The target was an SCP2 domain-containing protein from an unclassified Chloroflexota bacterium, and the sequence used may be just one domain of it. The site lay near its C-terminus, on two helical stretches and the strand and loops between them.

Target sequence: MAEELTIEELMKRMPKAFLPEKAQGVEAVIQFHFTGGEAGDWYAAIAGGACSVDRGRRDNPTLAVTVDEQDWISIIGGKLNAMSAFAEQRLKLKGDLGLAMKMMGYFKL

Starting design, a helical minibinder of 68 residues: SRVAAALKAFAESIEGESSEELREFRGELSEVIEEMEGAEDPEEREELEILREILRYLEREIERLESQ

Modelled complex:
């Protein structure tokens, strides 16, 4: 049987994949609004050299990301170029765009 | 064009940002562009072109906000 990656699996792996040495001094809340399925809203909080995730919404996130579930899985898997997705409005970003440019480097691929 | 689409997406992303917030991003974007200037891969060169156009748009928006 083939195992398929889900948003829940991706989000729950983020804390373990987090590289504190790449994110020194970073304090941020990244809000995800996943569309096209059942995943809904998730957030990742980076502070004190740690990353935590949970379902729901946080007030005043540093960065808000709106993206289809399959598109996000494809971006993380290297099958969809993030710049192309942004230009096509498939990856919508609001807030600290500098964080958006750097955040993928905070996690082990 | 991809440049035009990227600029439209960028304009929406920065709606409501202050000139001070945009100046901070300008510094970060300039550093990324500088690091990419030696890129030879065609896809990276296209991305660099898009980022340069975004930087030009960003500079005009900062000037507009600070002229009000």
């Amino acid at each position: 049987m083939a195992e398929e990656l889900t948003i829940e699996e991706l989000m729950k792996r983020m804390p373990k994949a987090f590289l504190p040495e790449k994110a020194q001094g970073v304090e941020a809340v990244i809000q995800f609004h996943f569309t096209g399925g059942e995943a809904g809203d998730w957030y990742a909080a980076i502070a004190g050299g740690a990353c935590s995730v949970d379902r729901g919404r946080r007030d005043n996130p540093t960065l808000a990301v709106t993206v289809d579930e399959q598109d996000w899985i494809s971006i993380i898997g290297g099958k969809l170029n993030a710049m192309s997705a942004f230009a096509e409005q498939r990856l919508k970003l609001k807030g600290d765009l500098g964080l958006a440019m750097k955040m993928m480097g905070y996690f082990k691929l | 064009s991809r440049v035009a689409a990227a600029l439209k997406a960028f304009a929406e992303s920065i709606e409501g940002e202050s000139s001070e917030e945009l100046r901070e991003f300008r510094g970060e974007l300039s550093e990324v562009i500088e690091e990419m200037e030696g890129a030879e891969d065609p896809e990276e060169r296209e991305e660099l072109e898009i980022l340069r156009e975004i930087l030009r748009y960003l500079e005009r928006e900062i000037e507009r906000l600070e002229s009000q």

Every structure and every change in binding described here was computed, not measured. Each mutant was made from the current lead, initially the starting design, and compared with it.

## R2W+E43Q

In the binder, R2 on helix 1 hydrogen-bonded to target S84, and E43 on helix 3 to target N81. Mutating both left predicted binding about the same, so neither change was kept. W2 lay against target A87 and E88, while Q43 only grazed N81. New packing may have offset the lost hydrogen bonds.

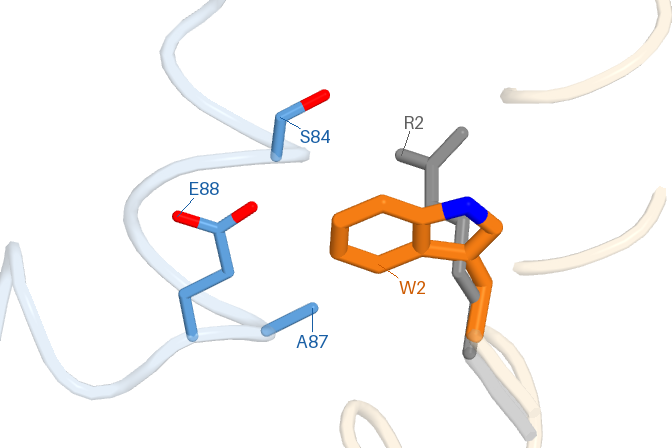
R2W near target S84, A87 and E88, with the old side chain in gray, the new one in orange and target residues in blue. Dashes in these pictures mark polar contacts in a single prediction; the description keeps to bonds found in a majority of the models.

## E47D

Binder E47, on helix 3, hydrogen-bonded to target N81 and packed against M83. The mutant outperformed the starting design in silico and became the current lead. D47 kept both contacts, and binder E43 gained packing against N81. Aspartate offers the same carboxylate on a shorter, less flexible arm, which probably suited this close approach.

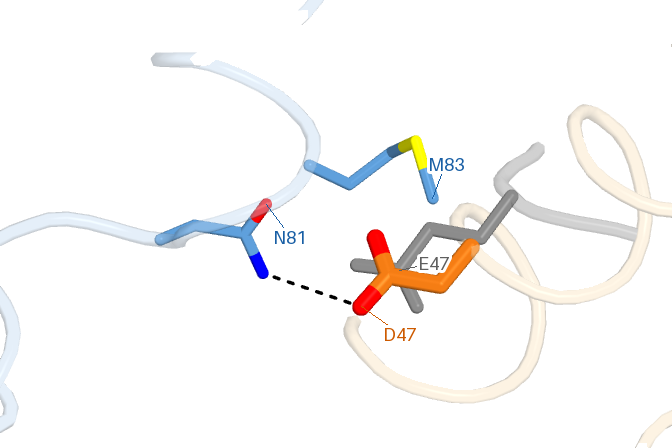
E47D beside target N81 and M83.

## A5V+E15W

In the current lead, A5 rested on target A87, and the loop residue E15 made a backbone hydrogen bond with target K94. The pair was predicted to diminish binding sharply and was dropped. No reliable binding geometry emerged, so the cause is uncertain. Branched valine is a poorer helix former than alanine, and tryptophan might have disturbed the loop.

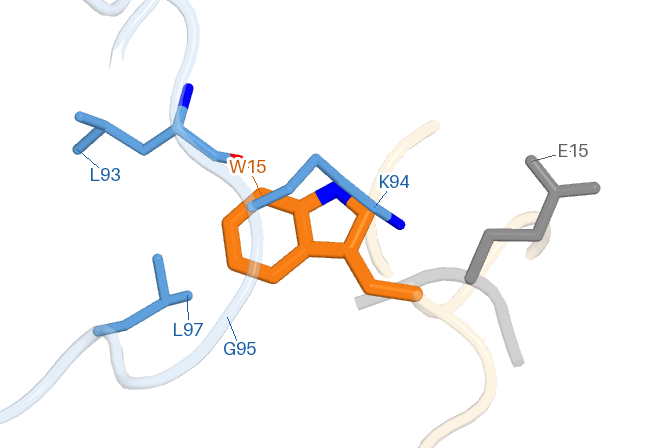
E15W overlaid on the lead's pose, near target L93, K94, G95 and L97.

## F25I

On binder helix 2, F25 covered target L97, G98 and M101. Isoleucine performed on a par with it in silico, and the lead stood. I25 touched target D96 instead, and binder S13 lost contacts with L93 and L97. New polar links, including a salt bridge from binder E31 to target K102, may have compensated.

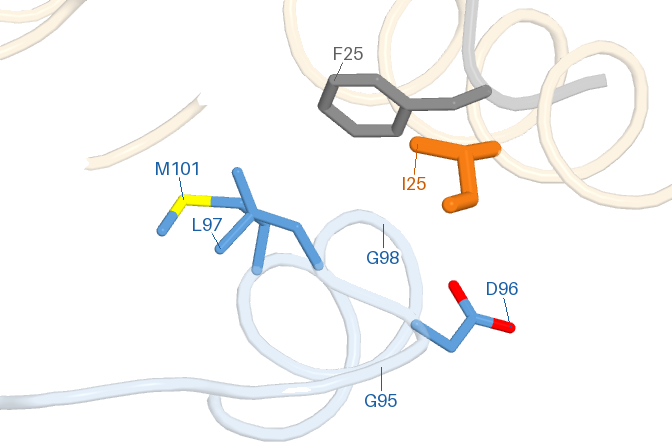
F25I beside target D96, L97, G98 and M101.

## A9M+F10L

Binder A9 and F10 both packed against target F86, with F10 also reaching L97. This mutant underperformed badly in silico and was discarded. M9 spread over target F86, A87 and Q89, while L10 hardly reached its old partners. Hydrogen bonds from binder E12 to target Q89 and from E15 to K94 disappeared. The longer methionine may have displaced helix 1, though its effect was not isolated.

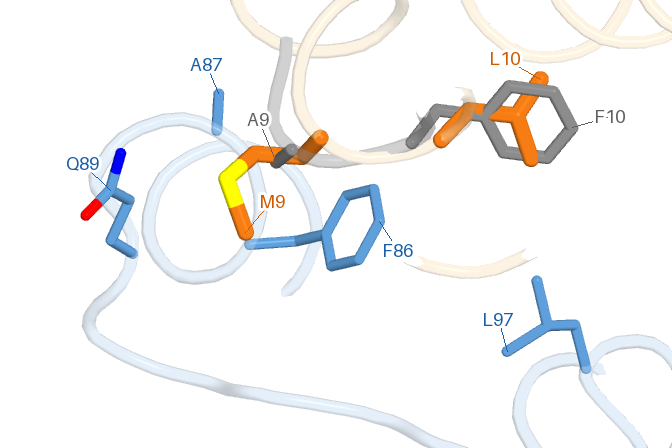
A9M+F10L facing target F86, A87, Q89 and L97.

## E15Q+E28P

Binder E15 held target K94 through a backbone hydrogen bond. E28, on helix 2, packed on target G98 and formed a salt bridge with K102, close to the like-charged D96. Predicted binding fell steeply, and the lead was retained. The mutant could not be placed with confidence. Proline is a plausible cause, since it disrupts helices and removes the charge, but E15Q may have contributed.

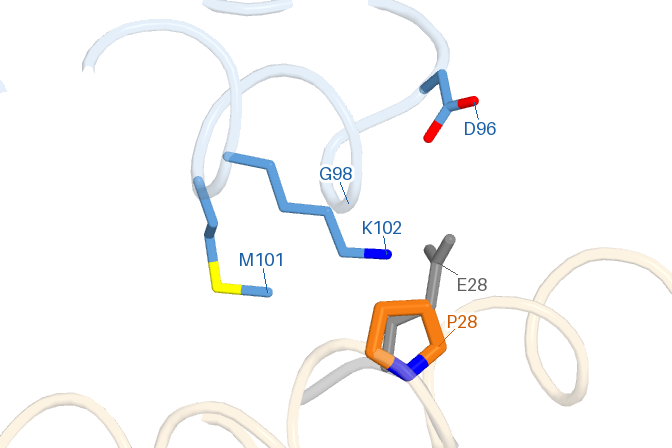
E28P overlaid on the lead's pose, near target D96, G98 and K102.

## A6Y

The methyl group of binder A6 sat against target A87. Tyrosine here was predicted to diminish binding greatly and was rejected. Y6 touched target M83 as well as A87, but binder F10 lost its packing on F86. The ring probably wedged apart surfaces that alanine had allowed to meet.

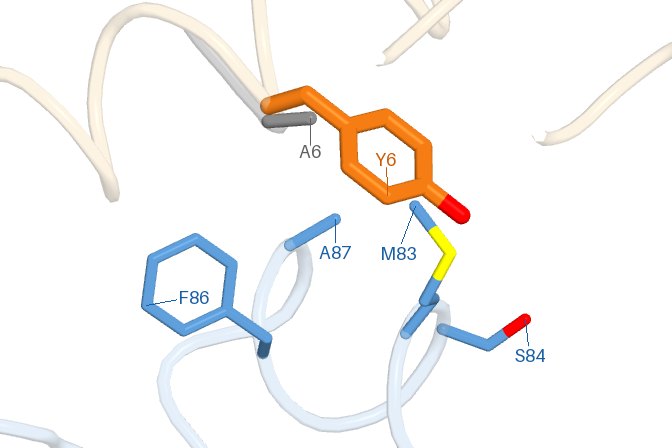
A6Y among target M83, S84, F86 and A87.

## A5Q+D47N

Binder A5 touched target A87, while D47 hydrogen-bonded to N81 and packed on M83. The mutant fell far short of the current lead in silico and was set aside. It docked differently, with Q5 skimming target G95 and G98, and N47 packing on F86 and bonding to its backbone. Either added bulk at 5 or lost charge at 47 could have unsettled the original arrangement.

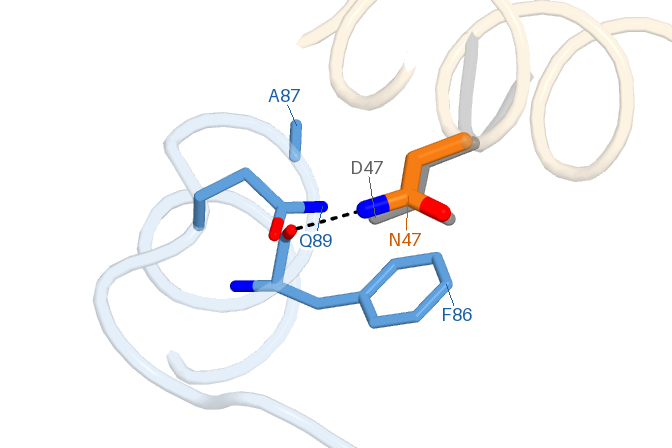
D47N near target F86, A87 and Q89, with the old binder overlaid on the new pose.

## A9S+E28D

Binder A9 packed against target F86, and E28 met G98 and K102. Together these mutations were predicted to boost binding, and the mutant became the current lead. S9 kept its packing and added hydrogen bonds to target Q89 and the F86 backbone. D28 kept the salt bridge and now also packed against K102, though it remained near target D96. A small hydroxyl and a shorter acid both seemed to fit well, but their contributions could not be separated.

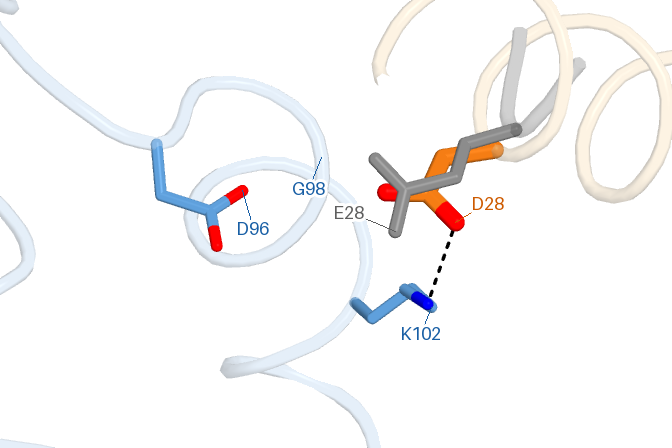
E28D beside target D96, G98 and K102.

## F10L+E43L

Binder F10 lay on target F86 and L97, and E43 both packed against and hydrogen-bonded to N81. Two leucines made no clear difference to predicted binding and were not adopted. L10 touched only F86, and L43 packed on N81 without the hydrogen bond. Leucine thus appeared tolerable at 10, which cast more suspicion on A9M in the earlier pair.

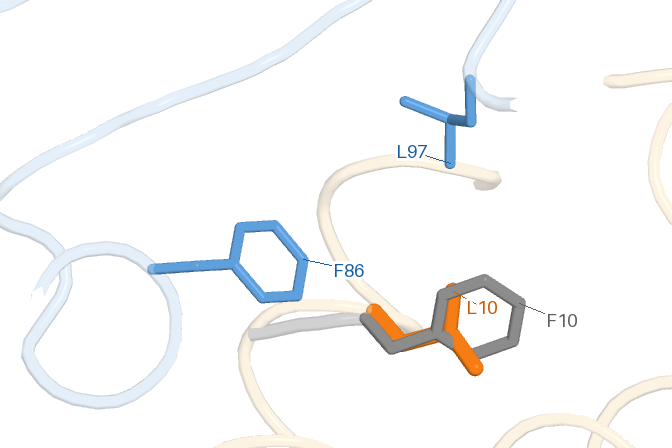
F10L facing target F86 and L97.

## E15D+D28E

Binder E15 made its backbone bond with target K94, while D28 packed on G98 and K102. Exchanging the two acids gave a mutant that underperformed in silico, leaving the lead unchanged. D15 preserved the backbone bond, and E28 kept the salt bridge but lost the packing on K102. This was consistent with a preference for aspartate at 28, although E15D could also have mattered.

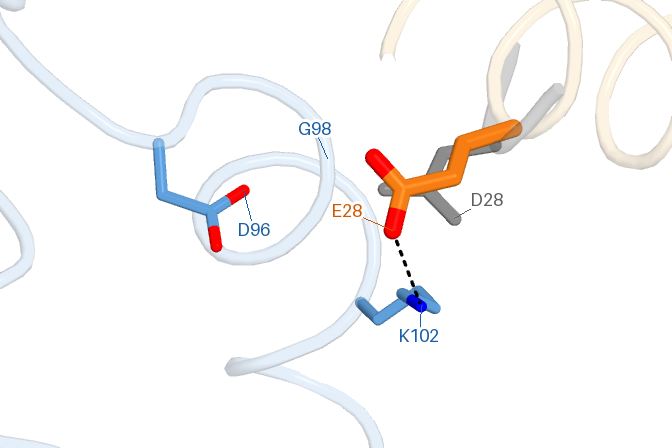
D28E beside target D96, G98 and K102.

## E12A+D47N

Binder E12 hydrogen-bonded to target Q89, and D47 engaged N81 and M83. A large loss of binding was predicted, and both mutations were abandoned. With no dependable pose, new contacts could not be read. Each change removed an interface carboxylate, so either might have been responsible.

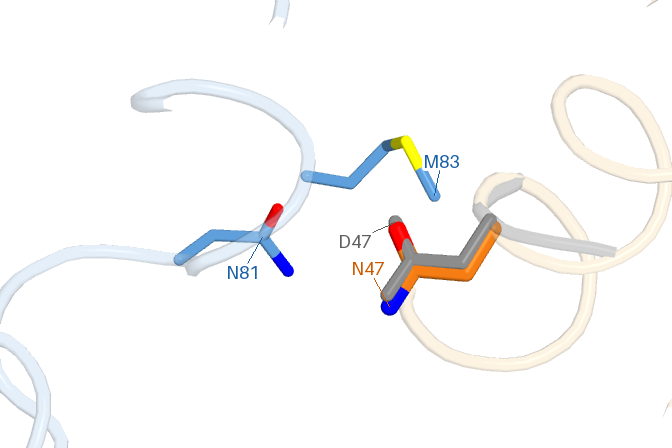
D47N overlaid on the lead's pose, near target N81 and M83.

## E12K

This mutation reversed the charge of binder E12, the partner of target Q89. It underperformed by a wide margin in silico and was not kept. The binder shifted, and K12 found no lasting contact. Lysine cannot accept a hydrogen bond as glutamate does and may also have been repelled by target K94, suggesting that the acid helped position helix 1.

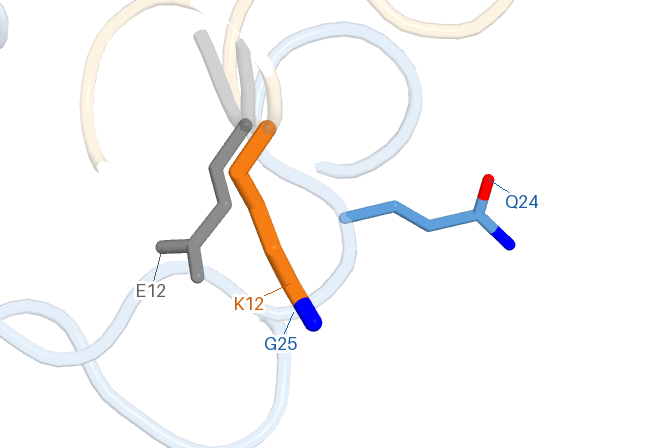
E12K near target Q24 and G25, with the old binder overlaid on the new pose.

## E21D

Binder E21, on helix 2, had no persistent contact with the target. Shortening it was predicted to diminish binding, so glutamate stayed. D21 made no steady contact either, but binder S13 lost its packing on target L97. The contacts do not explain this well, and an indirect effect of aspartate's lower helix propensity is only a possibility.

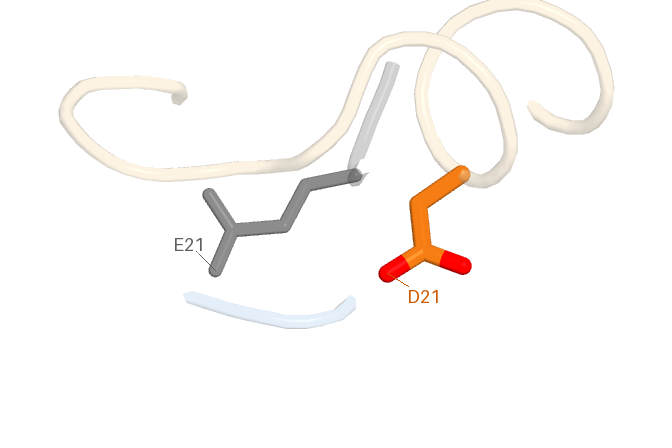
E21D, with no target residue close enough to be drawn.

## R2K+A6Y

In the current lead, R2 hydrogen-bonded to target N81 and S84, and A6 rested on A87. The mutant heavily underperformed in silico and was discarded. K2 lost steady contact with the target, Y6 again touched M83 and A87, and binder E43 stopped packing on N81. Since A6Y alone had caused a large predicted loss, tyrosine was the likelier cause.

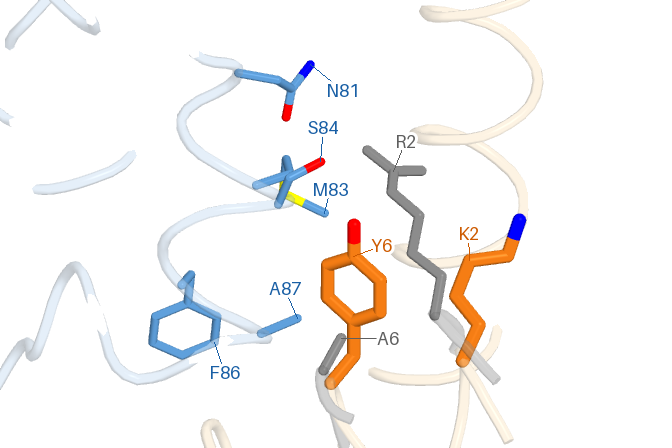
R2K+A6Y near target N81, M83, S84, F86 and A87.

## F10W+F25Y

Binder F10 covered target F86 and L97, and F25 covered L97, G98 and M101. Enlarging both was predicted to diminish binding, and the lead remained. In a shifted pose, W10 packed on target F86 and Q89 and bonded to the A87 backbone, while Y25 touched L97 and bonded to the L93 backbone. Binder A5 and A6 came away from A87, so the new hydrogen bonds apparently did not repay the loss of close fit.

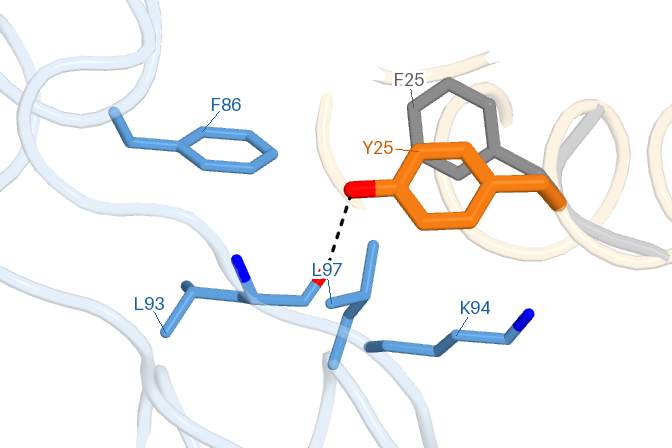
F25Y near target F86, L93, K94 and L97, with the old binder overlaid on the new pose.

## S9R+S13D

Binder S9 bonded to target Q89 and the F86 backbone. S13 bonded to the L93 backbone, made a backbone hydrogen bond with K94 and packed on L97. Replacing both was predicted to diminish binding severely, so the serines stayed. R9 still bonded to the F86 backbone, but D13 only packed on F86, and binder A6 and F10 lost their packing. Arginine was probably too bulky, and aspartate cannot donate a side-chain hydrogen bond to a backbone carbonyl.

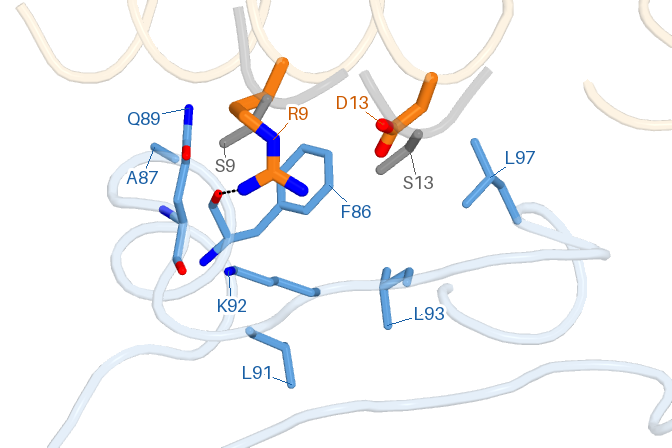
S9R+S13D facing target F86, A87, Q89, L93 and L97.

## R2L+F10M

Binder R2 hydrogen-bonded to target N81 and S84, and F10 packed on F86 and L97. This mutant outperformed the current lead in silico and replaced it. L2 packed on target A87 and M10 on F86. Binder L51 gained contact with target M101, while L29 left M101 and D47 left M83. A nonpolar residue beside A87 and a flexible one beside F86 may have let the helices settle better, but neither was tested alone.

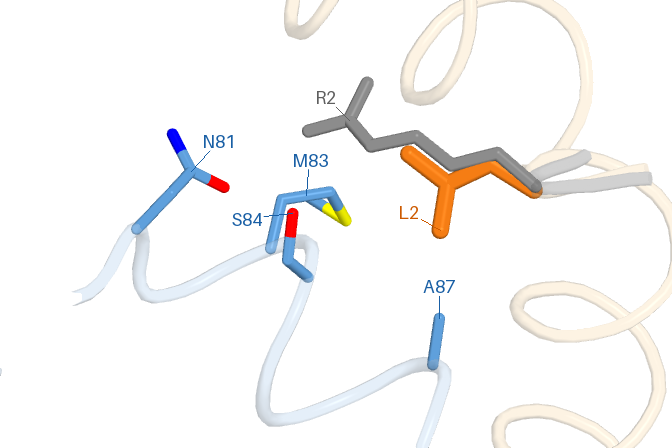
R2L near target N81, M83, S84 and A87.

## What the target wants

The best design overall carried R2L+A9S+F10M+E28D+E47D. It far outperformed the starting design in silico, and its interface was predicted with confidence.

Final design: SLVAAALKSMAESIEGESSEELREFRGDLSEVIEEMEGAEDPEEREDLEILREILRYLEREIERLESQ

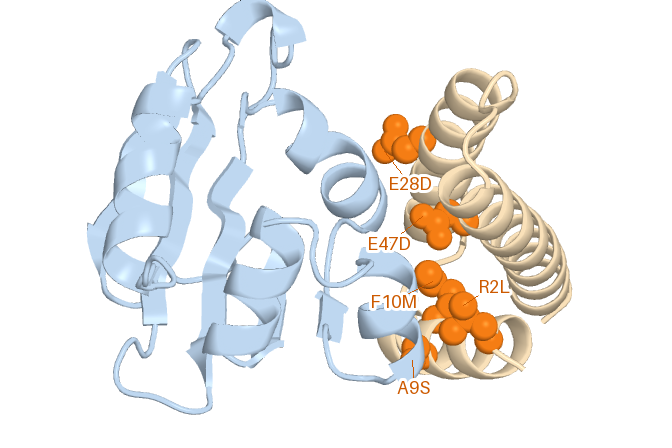
The final complex, with the target in pale blue, the binder in pale orange and side chains that differ from the start as orange spheres.

The predictions favored a binder whose helix 1 lay close against target F86 and A87. That meant alanine at 6, and probably at 5, with serines at 9 and 13 to hydrogen-bond to the target backbone. Leucine at 2 and methionine at 10, favored as a pair, supplied nonpolar packing. Binder F25, I50 and L51 covered the hydrophobic surface formed by target M83, L97 and M101, though isoleucine was tolerated at 25 and the other two were never varied.

Around this core, the predictions favored acids: binder E12 for target Q89, D47 for N81 and, less certainly, D28 for K102, with E15 retained in the loop that met K94. The clearest changes to avoid were tyrosine at 6, lysine at 12 and, to a lesser degree, aspartate at 21. Paired mutations also argued against long side chains at 9, aspartate at 13, proline at 28, asparagine at 47 and enlarging the rings at 10 and 25 together.